# Side-chain substitutions in a minibinder against a MarR family regulator

The target is a MarR family DNA-binding transcriptional regulator from Actinomycetes.

Target sequence: MDETPGAGAGHALEKLFALAVVTHQFMEAGLADRGLSRARATVLWNLRHGGPMTQRALAEAISVSPRNVTGLVDALEADGFVARGPHPSDRRATLVALTGKGEATMDGLRGEYDVGAVRLFDGVAAADLEGFVATVDHLLERIAQETC

Starting binder sequence: MRKLTPEEIAFYKQLLEVLKALRDNADMLIQMLMGEDPEARERLKLYKGKAEAGIRLIERILKEQQ

Predicted complex (target, then binder):
Amino acid sequence: MDETPGAGAGHALEKLFALAVVTHQFMEAGLADRGLSRARATVLWNLRHGGPMTQRALAEAISVSPRNVTGLVDALEADGFVARGPHPSDRRATLVALTGKGEATMDGLRGEYDVGAVRLFDGVAAADLEGFVATVDHLLERIAQETC
Amino acid sequence: MRKLTPEEIAFYKQLLEVLKALRDNADMLIQMLMGEDPEARERLKLYKGKAEAGIRLIERILKEQQ
Repeated sequence: MDETPGAGAGHALEKLFALAVVTHQFMEAGLADRGLSRARATVLWNLRHGGPMTQRALAEAISVSPRNVTGLVDALEADGFVARGPHPSDRRATLVALTGKGEATMDGLRGEYDVGAVRLFDGVAAADLEGFVATVDHLLERIAQETC
Repeated sequence: MRKLTPEEIAFYKQLLEVLKALRDNADMLIQMLMGEDPEARERLKLYKGKAEAGIRLIERILKEQQ
């Protein structure tokens, strides 16, 4: 009598939908608490990893138009997260770099993620966590399959 | 392509929004972990890729119903 998983599948799907919405809202709120949108955070992460970059290199790295990246950098500079400066070998180019505020903000976001992951799963039995991971992997594989 | 019921269309639209949320969350974590946790970053790239494939499939299905 274990074929009743179908009765629970609809409930599980509702939980999946709810969890996806809640986690997305939670991550957006963490950015908003620091004055960031997803698009602005993407610029900052690329600068944190790659160091100073031209706006053209940033636009390519994050796959947005030059006009869109200019707007993002303008806003980030106005809020003190980045600064524009001269390129050392190409006087026609401008480098965008994190400020100290920019670096501290991104370090704080990373620290919140590290702590939050531990706290979110605190109290979950190891077998349940393993089952959750396996189930999610299975669902992602099923959804991603393309048939021709 | 077979015609979907209104209920099936609503389900696909809801699933599309979930996959976009998962893609966005994975993308943000990939950026956050850049250069710091390569194993987690590679897993997230795989998950993002699967979400993107699902998005493409569902967008095609819904477009064919218009």

All structures and substitution effects described here are computed, not measured.

## A21L/N25D/M28T

It is through A21L/N25D/M28T that the binder is first modified, and its predicted affinity rises. All three positions lie in helix 1. Leucine reaches target V21 as well as H24, and aspartate adds a hydrogen bond to H24. Threonine keeps target M27, trades L31 for W45 and hydrogen-bonds to R38. Any of these may contribute, and together they become the baseline.

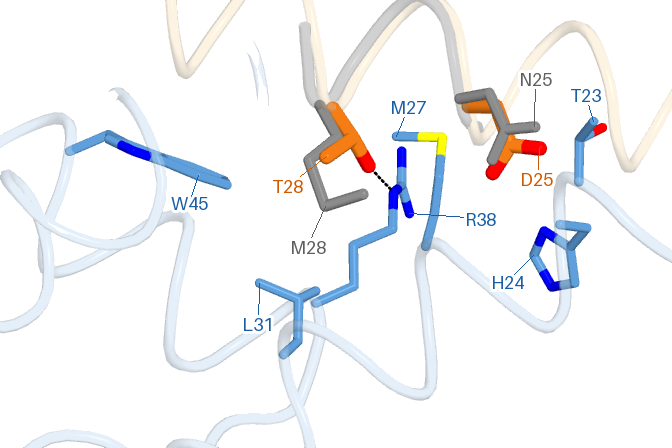
N25D and M28T near target H24, M27, R38 and W45, with old side chains gray, new ones orange and target residues blue. These views use one predicted model apiece and draw its polar contacts as dashes; some don't hold up in repeat predictions, and the text doesn't count them.

## Q14Y/T28A/M34Y

Q14Y/T28A/M34Y probably leaves the binder holding the target less tightly. Both tyrosines retain a partner, target F17 and H49 respectively, although position 34 loses N46. Alanine, short and without a hydroxyl, gives up target W45 and the hydrogen bond to R38, a plausible cost.

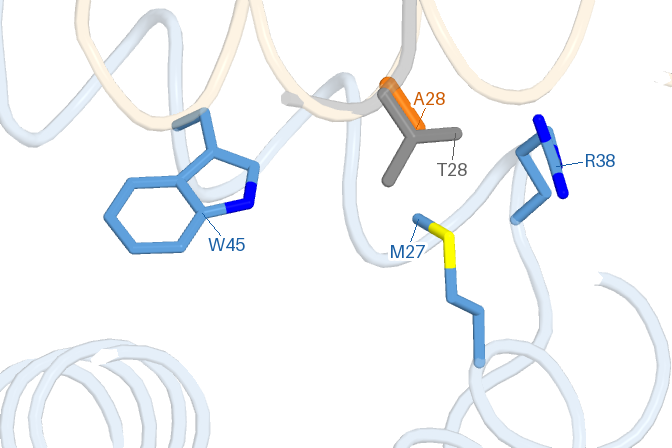
T28A beside target M27, R38 and W45.

## D24Q/D27Q

With D24Q/D27Q, the modelled complex seems about as tightly bound. Binder Q24 gains a hydrogen bond to target H24, while position 27 loses its salt bridge to target R38. The changes may offset each other, and neither is kept.

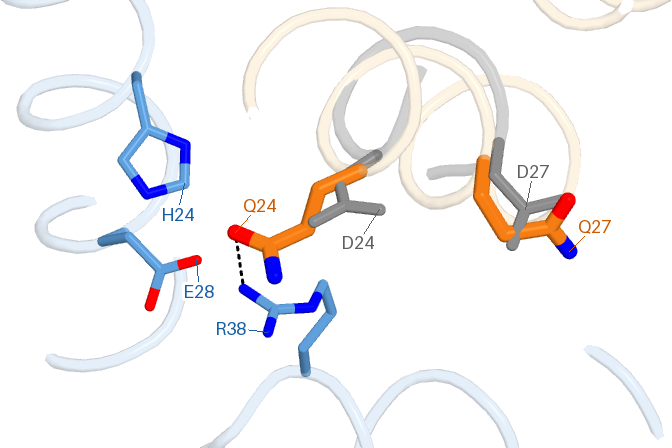
D24Q and D27Q near target H24, E28 and R38.

## L15M/L19V

Following L15M/L19V, the complex shows impaired binding in the prediction. Methionine only grazes target F17 and I143, and the shorter valine no longer reaches I143. The leucines appear to fit this hydrophobic patch better.

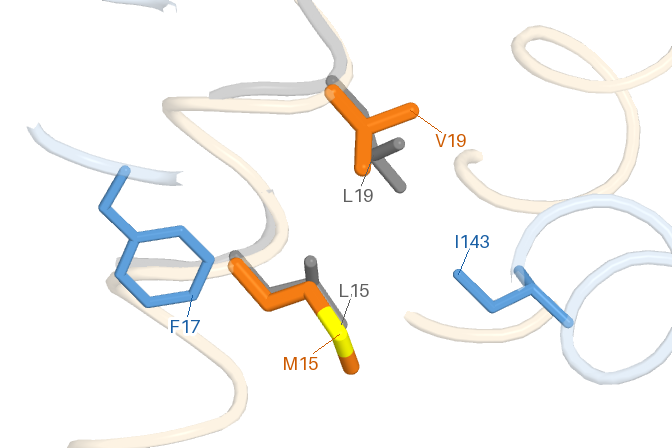
L15M and L19V with target F17 and I143.

## L21N/Y47K/L57D

Through L21N/Y47K/L57D, predicted affinity falls sharply. Asparagine loses target V21, while lysine sets a charged residue against hydrophobic L140. Aspartate, in helix 2, shifts from target E146 to T147, perhaps through charge repulsion.

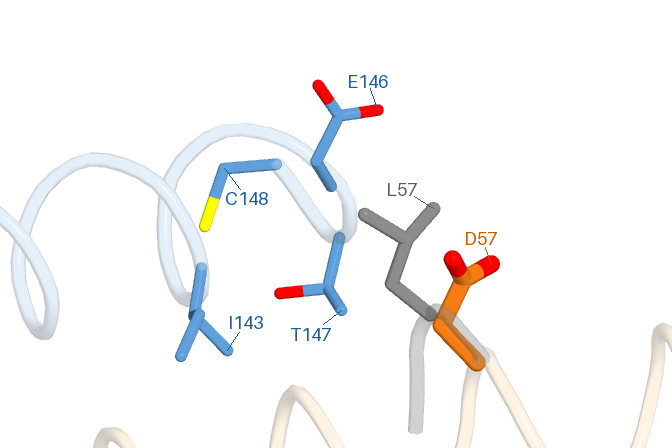
L57D near target I143, E146, T147 and C148.

## T28N/L33V/E36L

T28N/L33V/E36L is expected to loosen binding. Asparagine keeps target M27 but loses W45 and the hydrogen bond to R38. Valine largely withdraws from target R110, and leucine, in the binder's loop, cannot replace the glutamate's salt bridge to that arginine.

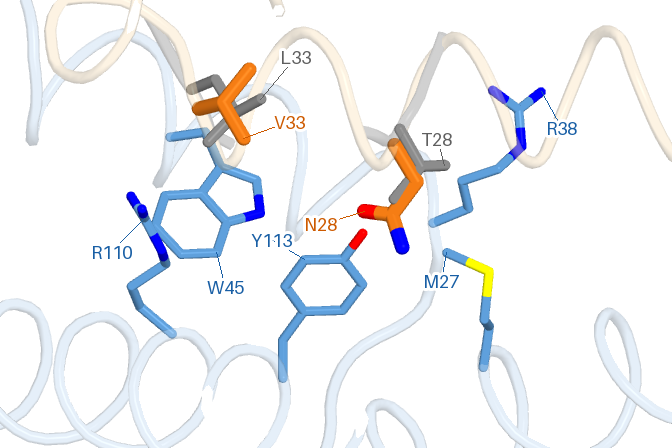
T28N and L33V near target M27, R38, W45 and R110.

## L21H/D25R/Y47H

With L21H/D25R/Y47H, the predicted complex seems far more loosely bound. No reliable binding arrangement emerges, so the new contacts are unknown. A long, positive arginine may be ill suited to the place where aspartate hydrogen-bonds to target H24, but the histidines could equally be responsible.

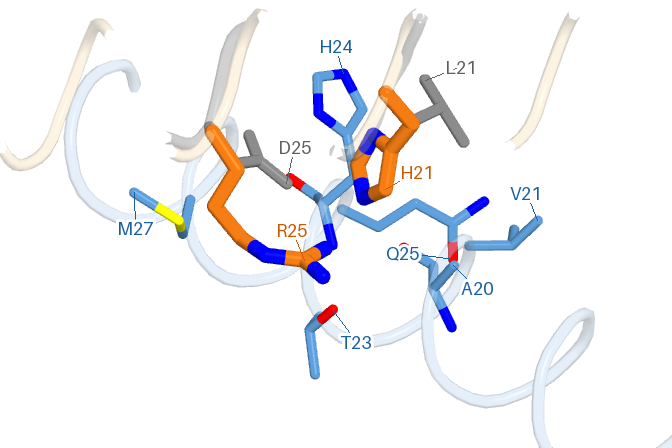
D25R and L21H laid onto the earlier design's pose, near target V21, H24 and M27.

## M1V/M32F/K50R

Following M1V/M32F/K50R, computed binding is impaired. Position 1 loses target C148, and arginine keeps the salt bridge to E141 but loses A144. Phenylalanine meets target L109 and forms a backbone hydrogen bond with R110, yet leaves W45 and Y113, between which flexible methionine may fit more easily.

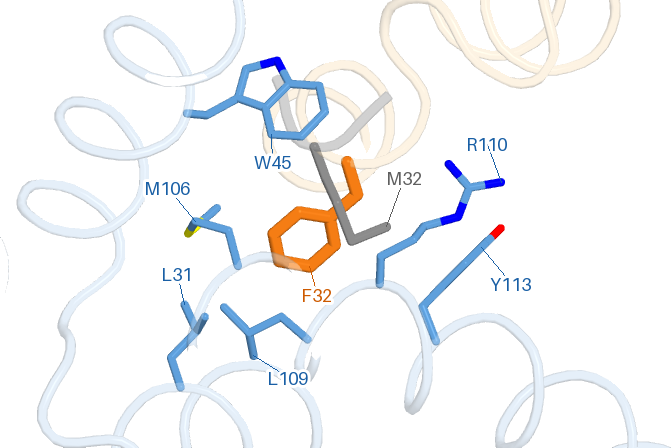
M32F among target W45, L109, R110 and Y113.

## L15Y/L57M

When the binder is modified through L15Y/L57M, its predicted affinity falls. Tyrosine retains target F17 and I143, and methionine moves from E146 to T147. These modest contact changes do not clearly explain the decline.

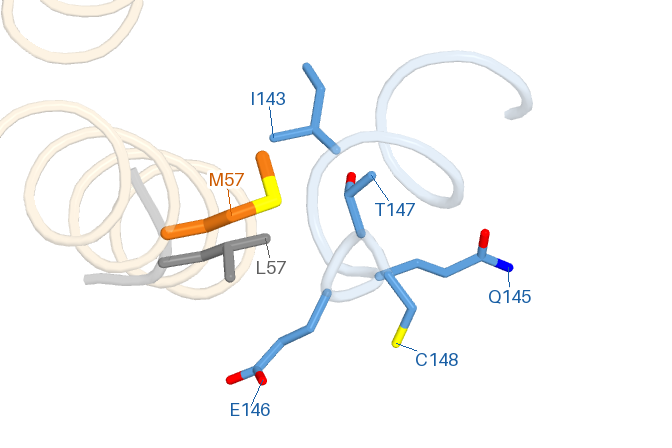
L57M near target E146 and T147.

## V18F/D25Q/E36Q

V18F/D25Q/E36Q probably weakens binding. Phenylalanine adds target L16 and A20, and glutamine at 25 switches its hydrogen bonding from target H24 to T23 and the A20 backbone. However, the salt bridge from position 36 to target R110 becomes a hydrogen bond, although binder D37 now pairs with that arginine. Binder F11 also loses target F17, and binder T28 its bond to target R38, suggesting that the new contacts displace useful ones.

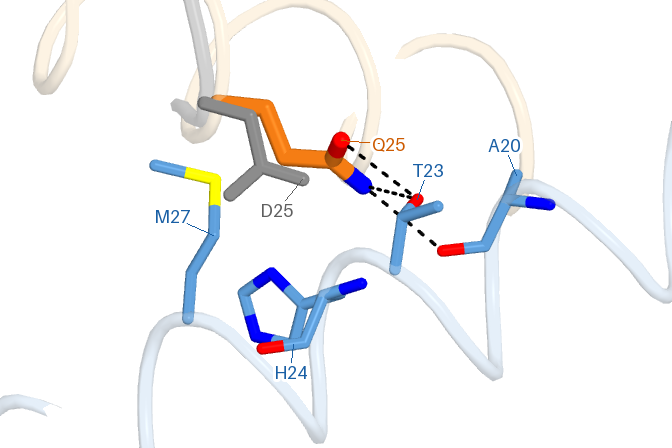
D25Q with target A20, T23, H24 and M27.

## E17K/T28Y/M34P

With E17K/T28Y/M34P, the complex seems just as tightly bound in the model. Position 17 has no stable partner either way, and proline keeps target H49 but not N46. Tyrosine spans target M27, L31, R38 and W45, hydrogen-bonding to W45 instead of R38. The site apparently accepts a large residue, but the baseline stands.

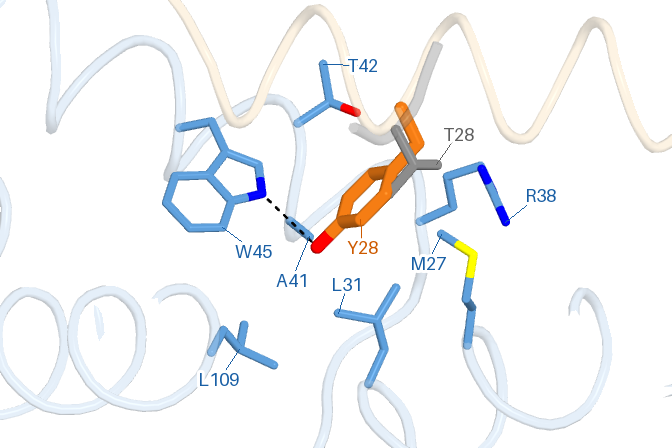
T28Y among target M27, L31, R38 and W45.

## D24Y

Following D24Y, the complex shows improved predicted binding. The backbone hydrogen bond with target R38 persists, and the ring now lies against both H24 and R38. An aromatic face suits histidine and arginine side chains, which probably explains the gain, whereas the earlier glutamine variant reached both without net benefit. D24Y joins the baseline.

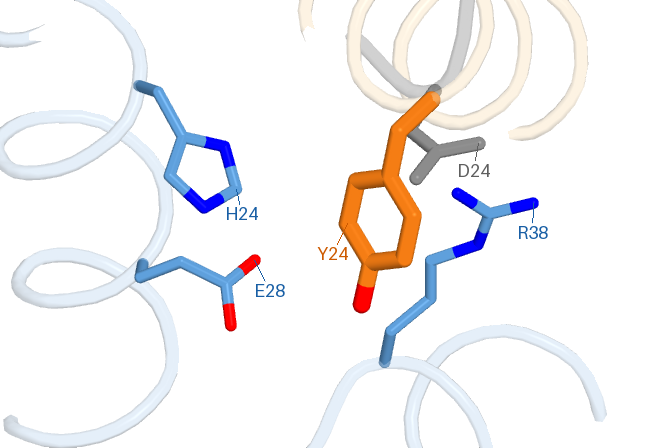
D24Y near target H24, E28 and R38.

## M32H/E36D/A53G

Through M32H/E36D/A53G, computed affinity drops steeply. Histidine leaves target W45 and Y113 for A41, the shorter aspartate no longer reaches R110, and glycine loses A144 while possibly destabilizing helix 2. As in the phenylalanine variant, a ring at position 32 fails to reproduce methionine's contacts.

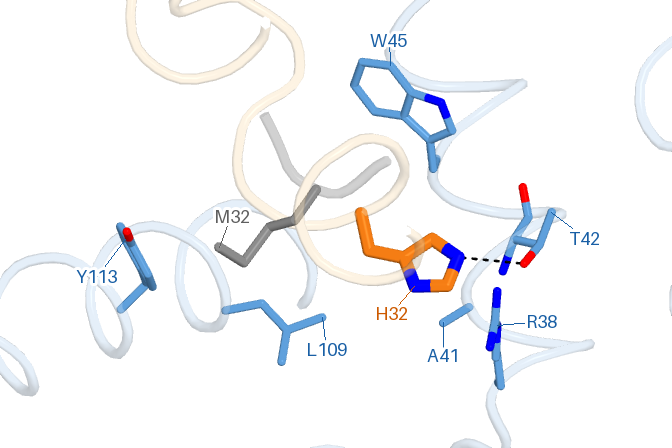
M32H near target A41, W45 and Y113.

## L57N

L57N probably leaves binding just as tight. Leucine's contact with target E146 gives way to a glancing approach to Q145. This position evidently tolerates a neutral polar residue, but the baseline keeps leucine.

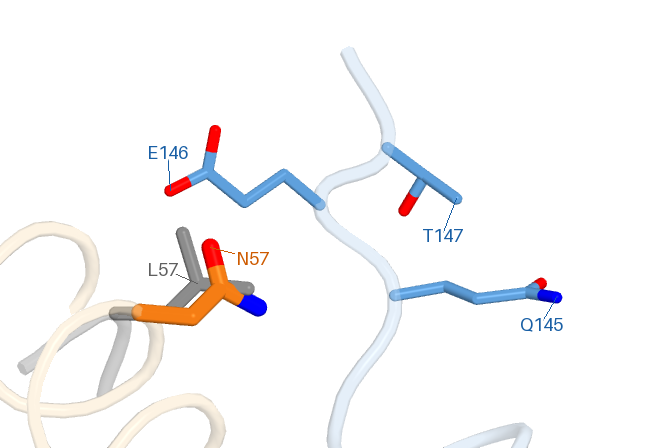
L57N beside target Q145, E146 and T147.

## L29F/A53S/L57A

With L29F/A53S/L57A, the modelled complex seems more loosely bound. Each position keeps its target partners: M27 and Y113 for 29, A144 for 53 and E146 for 57. The contacts therefore leave the loss unexplained.

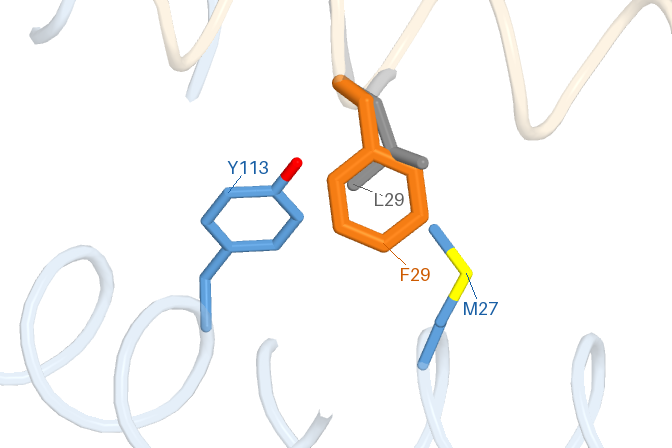
L29F with target M27 and Y113.

## D27E

Following D27E, predicted binding is essentially unchanged. The longer glutamate still touches target R38 but loses the salt bridge, which suggests that this ion pair contributes little. Aspartate is retained.

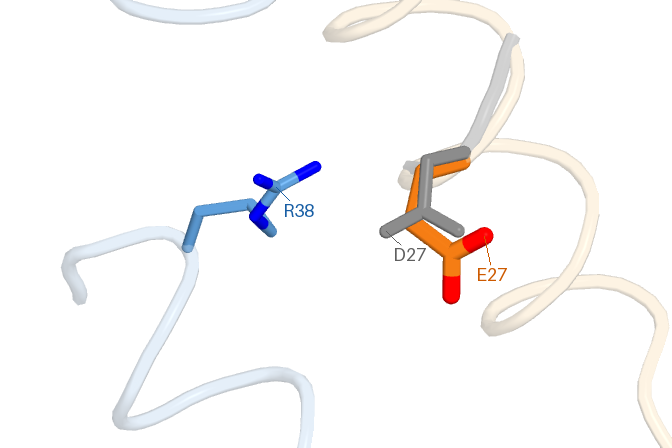
D27E beside target R38.

## L19F

It is through L19F that the binder is next modified, and its expected affinity falls. Phenylalanine still meets target I143, but binder K50 loses target A144. The bulkier ring may disturb the neighboring fit; with the earlier valine variant, this suggests that leucine's size suits the site.

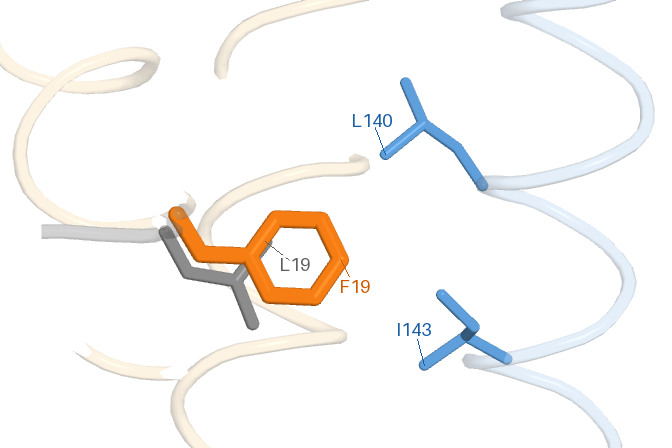
L19F near target L140 and I143.

## Y47V/L57N

Y47V/L57N probably tightens binding. Compact, hydrophobic valine takes over tyrosine's contact with target L140. Asparagine now hydrogen-bonds to the backbone of target A144 and Q145 while touching E146. Since L57N alone was neutral, the gain appears to require Y47V, perhaps because a smaller residue lets helix 2 settle differently. Both substitutions are kept.

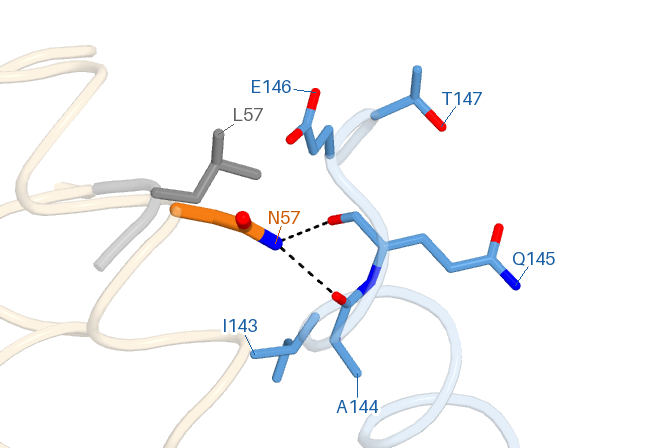
L57N with target A144, Q145 and E146.

## The resulting design

The best design carries A21L/D24Y/N25D/M28T/Y47V/L57N. It has a confidently modelled interface and is predicted to bind far better than the starting binder.

Final binder sequence: MRKLTPEEIAFYKQLLEVLKLLRYDADTLIQMLMGEDPEARERLKLVKGKAEAGIRNIERILKEQQ

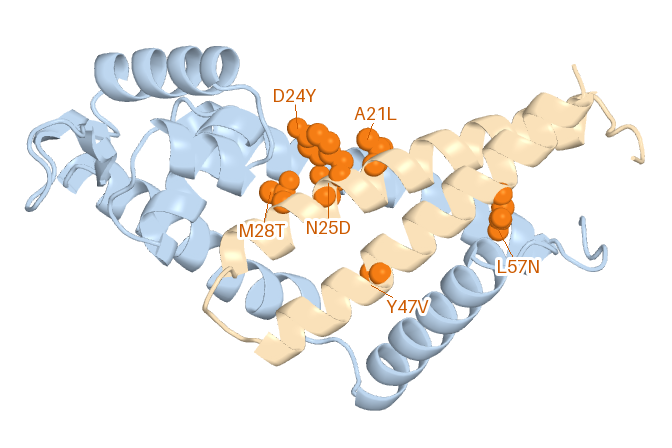
The whole final complex, with the target pale blue, the binder pale orange and side chains that differ from the start as orange spheres.

## What the target favors

Along helix 1, the predictions favor hydrophobic residues against target F17, V21 and I143, notably leucines at binder positions 15, 19 and 21. They favor tyrosine at 24 against target H24 and R38, and aspartate at 25 bonded to H24. Position 28 does well with threonine and tolerates tyrosine, both of which reach target W45 and offer a hydroxyl. Methionine at 32 fits between target W45 and Y113, and glutamate at 36 has the length and charge for R110.

On helix 2, the favored arrangement has valine at 47 on target L140, lysine at 50 paired with E141, alanine at 53 against A144 and, together with that valine, asparagine at 57 bonded to the target backbone.

The predictions disfavor phenylalanine at 19, the clearest isolated loss. Other cautions come from combined substitutions and are less certain: rings at 32, alanine or asparagine at 28, polar residues at 21 or 47, arginine at 25, aspartate at 57, and a shorter or uncharged residue at 36.